# Nanobody substitutions against a DUF600 family protein

The target was a DUF600 family protein from Actinomycetota, possibly a single domain of it.

Target sequence: MSEKKMLQGIASILEETLPEDWSKVVFYAEYAEGAFSIEYYVAGSGKDDFVKCFDQKGVSRASLMKNFMAINKFIEPERAALKPEKRWGSMTLILHSNGKFKVDYDYSDMTENVYARKKAWKKKYLA

Starting nanobody: QVQLQESGGGLVQAGGSLRLSCAASGNRRSLNDMGWYRQAPGKEREFVAAISLIGYPTYADSVKGRFTISRDNAKNTVYLQMNSLKPEDTAVYYCASGKGKYWGQGTQVTVSS

Computed backbone of the complex, before any changes:
Amino acid sequence: MSEKKMLQGIASILEETLPEDWSKVVFYAEYAEGAFSIEYYVAGSGKDDFVKCFDQKGVSRASLMKNFMAINKFIEPERAALKPEKRWGSMTLILHSNGKFKVDYDYSDMTENVYARKKAWKKKYLA
Amino acid sequence: QVQLQESGGGLVQAGGSLRLSCAASGNRRSLNDMGWYRQAPGKEREFVAAISLIGYPTYADSVKGRFTISRDNAKNTVYLQMNSLKPEDTAVYYCASGKGKYWGQGTQVTVSS
């Protein structure tokens, strides 16, 4: 299965909860200790300020959790099919409303340096 | 709302090529596929090809290997390169977006033997 097909699946579900004026989304998925964690941050047109998915007006936590379960069904098979040494711990998808995108994978141990790693991640992707 | 404008249709001999364009305008952005459907006289409208915002293409089996869909996101325009055209490709070709919510007026493609 191709990475691009997985990314299309993610993007299609994200659209369901993005505001009409979105310009940039930073999507984050982390796999650790037999579980996954998904969130995203969205910026509107002409703005660099990000709003976390759970803070969006008119978007319920229940609908987000349902959608994140559906997104995991696109990601989990692709990740599980990788050889152990290539099985990333987290993935970051940067998606622009003009269709440009970038995917970064983090192969570090997600159980180590949790606070520092999250702080560095926010500085790198949300600054 | 989204408005779709097709161009590039015409008359071509079998084995020839045409390139269709569909320009989208409006104030809404969508990650949904943009693409092409076609309708021959007396037939149901059928799927031809679609391409997503991130460039993932899908084709009907009848056109795979002959047609290529591409996208220029800066112009919000989708192209359908049609090669090795056959008389059975004769139809009105419609651009569609937004899960079929928005349709163009159609452009005639006629392939003569």

The starting design, a 113-residue nanobody, could not be placed on the target with confidence. All structures and effects on binding reported here were computed, not measured. Residues are numbered sequentially along each chain, not by an antibody scheme, and every substitution is in the binder.

## CDR2 and the end of CDR1

In trial 1, making L53V in CDR2 lowered predicted binding. Valine is shorter than leucine and branches nearer the backbone, but neither version settled into a reliable pose, so contacts could not explain the drop. L53 stayed.

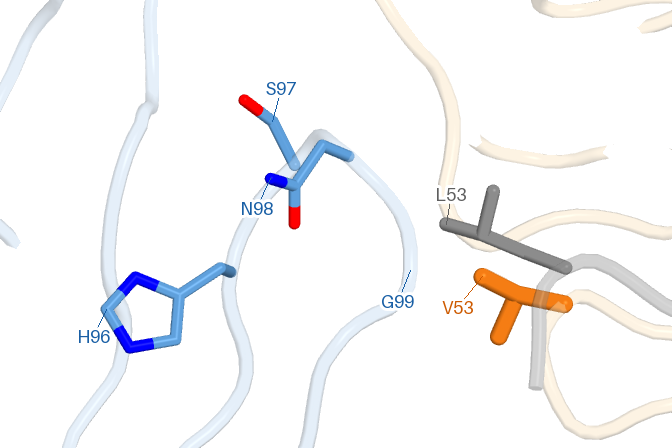
L53V near target H96, S97, N98 and G99, with the old side chain gray, the new one orange and target residues blue. In every panel, a dashed line is a polar contact in that particular model; the discussion ignores those that don't recur across predictions.

According to the structural model, D33S/S52G in trial 2 increased binding. A pose emerged in which G52 of CDR2 grazed the target's helical Q8, while S33 of CDR1 held no consistent contact. Removing the side chain at 52 may have let the loop approach the helix, though the two changes were not separated. This became the best design so far.

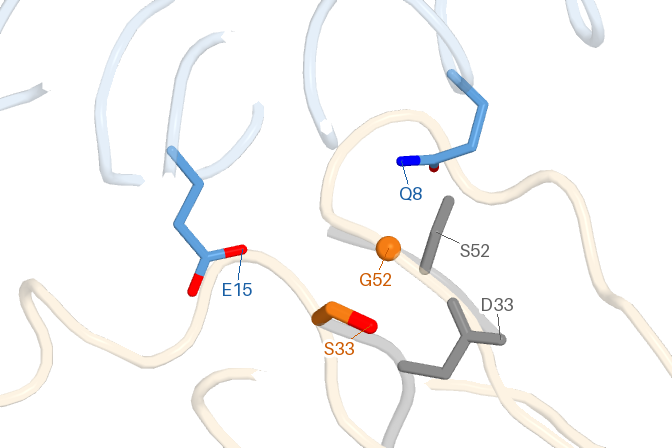
S52G and D33S with target Q8 and E15.

Owing to S33G/G52S in trial 3, the modelled complex weakened sharply. The pose became unreliable again, and the light touch of G52 on target Q8 could no longer be assigned. Serine may have crowded position 52, or glycine may have loosened CDR1. Neither was kept.

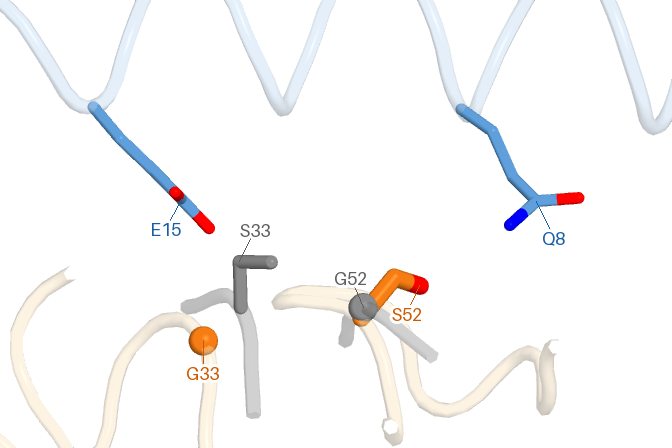
G52S and S33G with target Q8 and E15.

## CDR3 and the neighboring loops

When K99S was made in CDR3 in trial 4, predicted binding stayed about the same. The lysine had only brushed target S12 and E16, so there was probably little to lose when serine fell out of contact. The pose shifted: binder S30 hydrogen-bonded to target E15, and binder L31 settled against target A11 and E15. With no net gain, K99 remained.

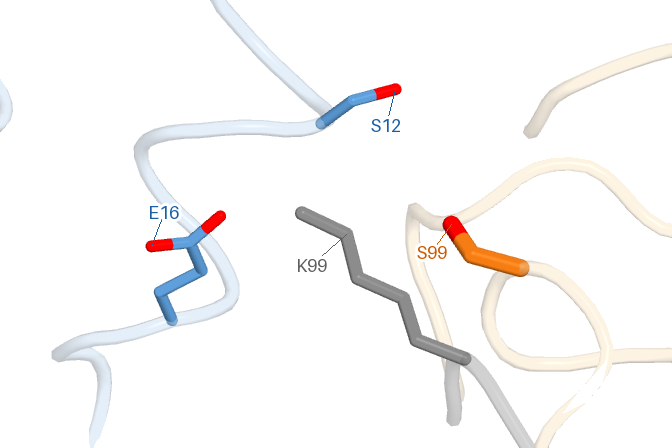
K99S with target S12 and E16.

In the model, G52L/Y102S in trial 5 greatly decreased binding. G52 had lain lightly against target Q8, Y102 of CDR3 had made no lasting contact, and the variant had no dependable pose. As in trial 3, a side chain at 52 accompanied a large loss, suggesting little room there, although Y102S could have contributed. Both were dropped.

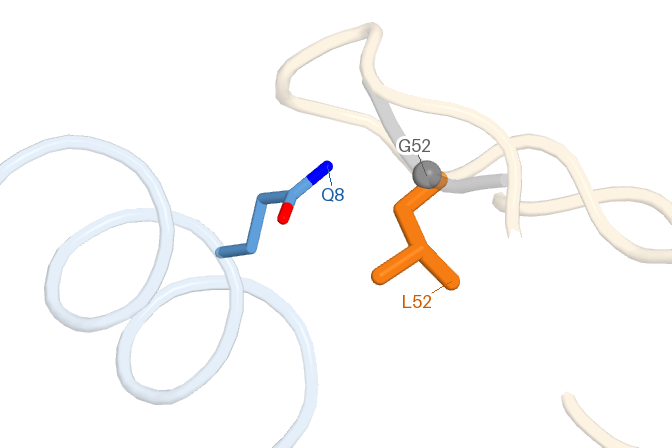
G52L with target Q8.

With R28K/Y56N in trial 6, the predicted complex weakened. In CDR1, R28 had hydrogen-bonded to the backbone of target S97, whereas K28 paired backbone to backbone with target E20. In CDR2, the broad ring of Y56 had covered target M1, K4, K5 and Q8; the smaller asparagine kept only Q8, and binder I54 lost target K4. Binder N27 and R29 gained contacts with target E20, as did binder L53 with target E15, but these apparently did not compensate. The pair was discarded.

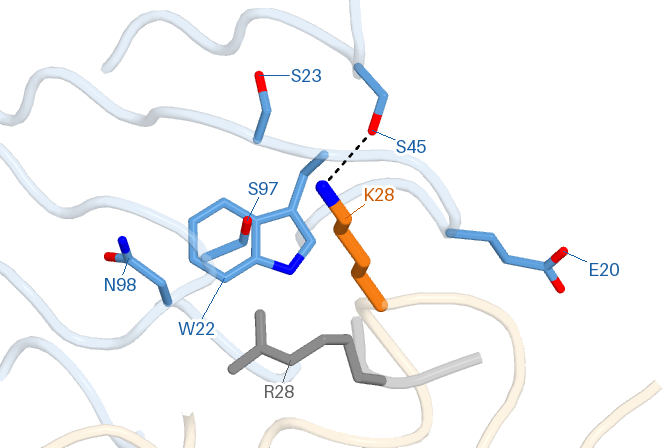
R28K with target E20, W22, S23, S45, S97 and N98.

On making G98S in CDR3 in trial 7, predicted binding stayed roughly put. Glycine had made no persistent contact, and serine only skimmed target E15, apparently too lightly to matter. It was not adopted.

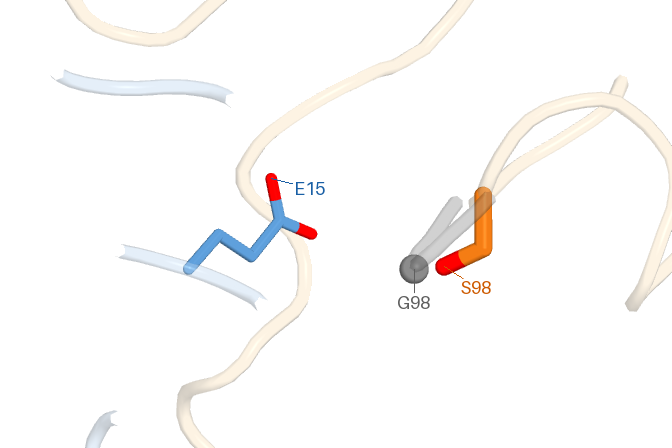
G98S with target E15.

According to the model, Y102M in trial 8 left binding essentially unaffected. Neither the aromatic ring nor the flexible methionine engaged the target consistently. This tolerance pointed further toward position 52 in trial 5, though serine at 102 was never tested alone. Y102 stayed.

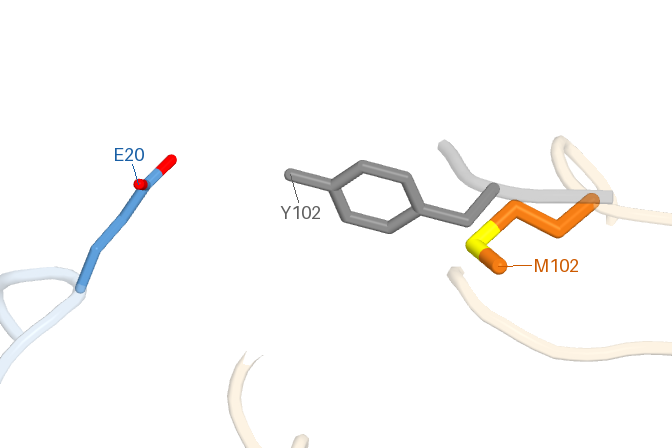
Y102M with target E20.

## CDR1 between the target's helix and loops

Owing to S30G/G98S in trial 9, the modelled complex strengthened. Neither original residue had held a contact. Now G30 of CDR1 lay lightly against target E15, W22 and S97, and S98 hydrogen-bonded to target E15, whose carboxylate is a good partner for a hydroxyl. Binder R28 also gained hydrogen bonds to the backbone of target E15 and L18 and rested against E20.

Since G98S alone had been neutral, S30G appeared to be the enabling change, perhaps letting CDR1 bend into a closer fit from which S98 could also benefit. Both were carried into the new best design so far.

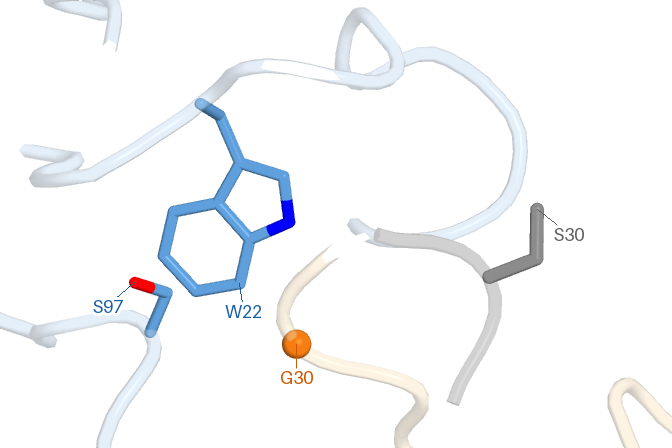
S30G with target W22 and S97, the old binder laid onto the new pose.

When R29G was made in trial 10, predicted binding went down. R29 had tied CDR1 to the target's loops: its backbone hydrogen-bonded to E20 and W22, its side chain hydrogen-bonded to S45 and S97, and it lay against D21. Glycine merely grazed target E20 and S97. Binder R28 lost its bonds to the target backbone and binder N32 came away from target S12, suggesting that the long arginine had also positioned its neighbors. A new salt bridge from binder K101 to target E20 did not make up the difference, and R29 was retained.

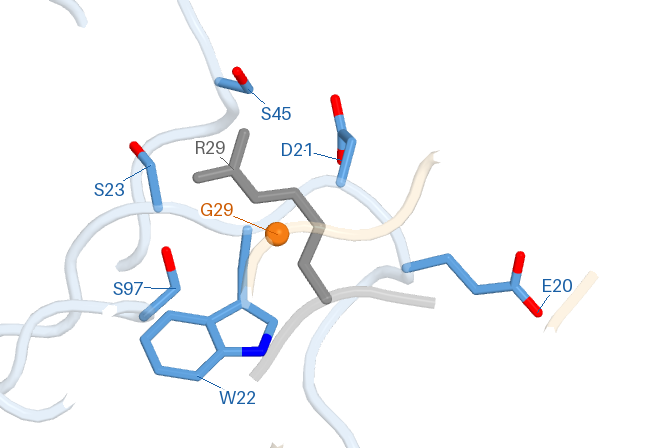
R29G with target E20, D21, W22, S23, S45 and S97.

In the structural model, S33D in trial 11 increased binding. S33 had by then been bonding to target E15 through its backbone. Aspartate instead hydrogen-bonded to target S12, although this put its negative charge near E15. The new bond plausibly outweighed that repulsion. This return to the starting residue became the best design so far, and it suggested that S52G had driven the gain in trial 2, albeit in a different background.

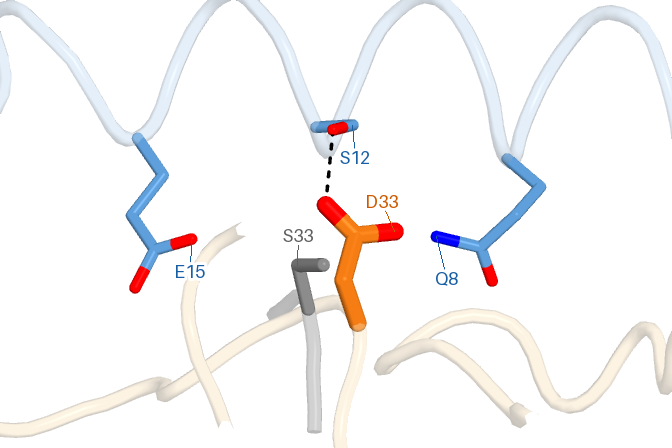
S33D with target Q8, S12 and E15.

With G30S/D33E in trial 12, the predicted complex weakened. S30 lost the glycine's light contacts with target E15, W22 and S97, and E33 lost the bond to target S12. The pose shifted so that binder R29 took over the backbone of target E15 and L18, while binder R28 left those residues and E20 for target S97. Serine may have hindered the loop's fit, or glutamate may have been too long for the bond aspartate had made. Neither was kept.

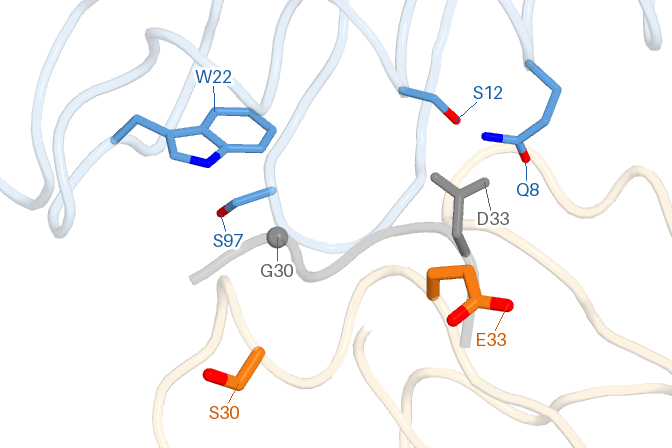
D33E and G30S with target Q8, S12, W22 and S97.

On making R28K/K99N in trial 13, predicted binding fell. K28 only brushed target E15, giving up the arginine's bonds to the backbone of target E15 and L18 and its contact with E20. Lysine keeps the charge but lacks the wide guanidinium group that can bridge carbonyls. Neutral N99 forfeited a salt bridge to target E16, which K99 had not yet formed in trial 4.

Binder R29 also lost hydrogen bonds to target E20, W22 and S97, though it now leaned against E20, and binder D33 gained a bond to target Q8. Either substitution could have caused the decline, and both were dropped.

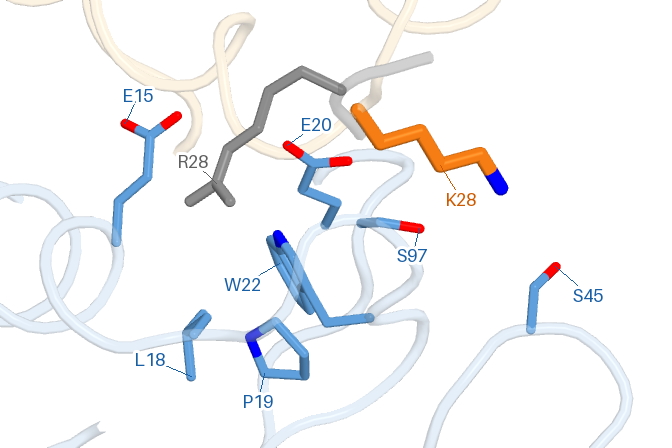
R28K with target E15, L18, P19, E20, W22, S45 and S97.

According to the model, R29S/D33H in trial 14 greatly decreased binding. The short S29 just touched target E20, replacing the arginine's network with E20, D21, W22, S45 and S97. The bulkier H33 removed the like charge near target E15 but also the bond to S12. Binder R28 lost its hold on target E15, L18 and E20. The loss of R29 probably contributed, as in trial 10, but the shares were unresolved. The pair was discarded.

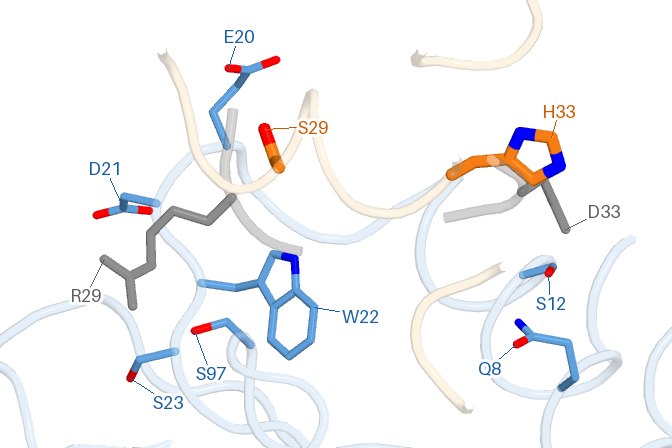
R29S and D33H with target Q8, S12, E20, D21, W22, S23 and S97.

Owing to R29F in trial 15, the modelled complex weakened markedly. Phenylalanine kept none of the arginine's contacts with the target's loops. Binder R28 and N32 lost their bonds to the target backbone, at E15 and L18 and at A11 respectively, while binder L31 came to rest on target W22. Bulk alone was evidently insufficient, and this polar, acidic patch seemed to need arginine's reach and hydrogen-bond donors. R29 stayed.

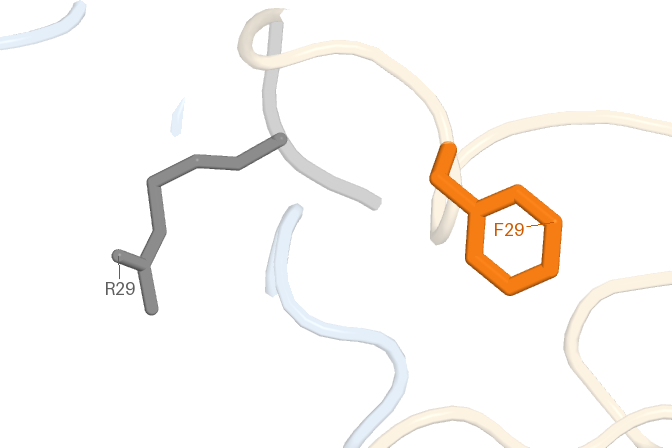
R29F with the old binder laid onto the new pose and no target residue close enough to be drawn.

When N27H/G30Y was made in trial 16, predicted binding went down. H27 pressed against target E20, which asparagine had only grazed. Y30 skimmed target E15 and E20 but lost the glycine's touch on W22 and S97. Binder R28 lost its bond to target L18, and binder R29 lost its backbone pairing with target E20 and its contact with D21. The large ring at 30 may have displaced the loop, though N27H was not tested alone. Neither was kept.

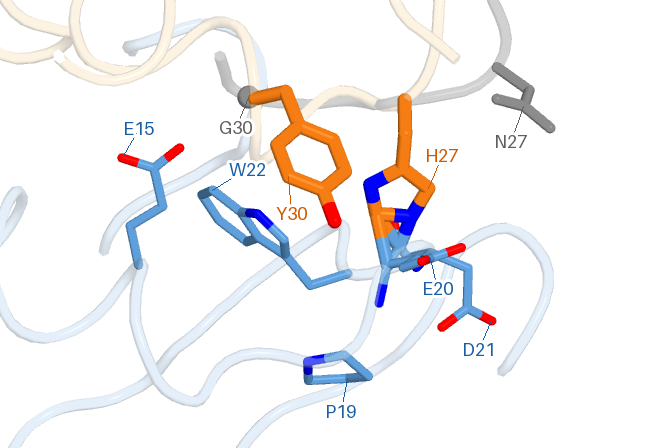
G30Y and N27H with target E15, P19, E20, D21 and W22.

## The overall interface

The overall best was the design from trial 11, which differed from the start by S30G/S52G/G98S. Its predicted binding was far better than that of the start, and its interface was modelled with moderate confidence.

Final nanobody: QVQLQESGGGLVQAGGSLRLSCAASGNRRGLNDMGWYRQAPGKEREFVAAIGLIGYPTYADSVKGRFTISRDNAKNTVYLQMNSLKPEDTAVYYCASSKGKYWGQGTQVTVSS

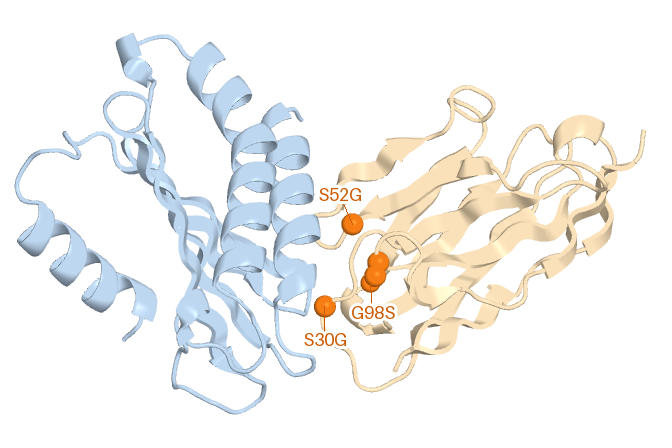
The whole final complex, with the target pale blue, the binder pale orange and the side chains that differ from the start as orange spheres.

The predictions favored a polar CDR1 spanning the target's helix and loops. Arginine at binder position 29, engaging target E20, D21, W22, S45 and S97, had the clearest support, and arginine at 28 suited the backbone of target E15 and L18. Along the helix, binder N32 hydrogen-bonded to target Q8, A11 and E15, and a short acidic side chain at 33 reached target S12. In CDR3, a hydroxyl at 98 and a positive charge at 99 matched target E15 and E16, though neither was shown to help alone.

CDR2 supplied the main nonpolar contacts, with L53 against target W22 and G99, I54 against target K4, L7, Q8 and F101, and Y56 over target K4, K5 and Q8. The backbones of binder G52 and I54 bonded to target Q8, and framework N73 bonded to the backbone of target N98.

The predictions favored glycine at binder positions 30 and 52, apparently to allow a close fit. They argued against side chains at those two sites and against replacing R29 with small or aromatic residues. Less firmly, they disfavored lysine at 28, larger residues at 33 and smaller ones at 53 or 56.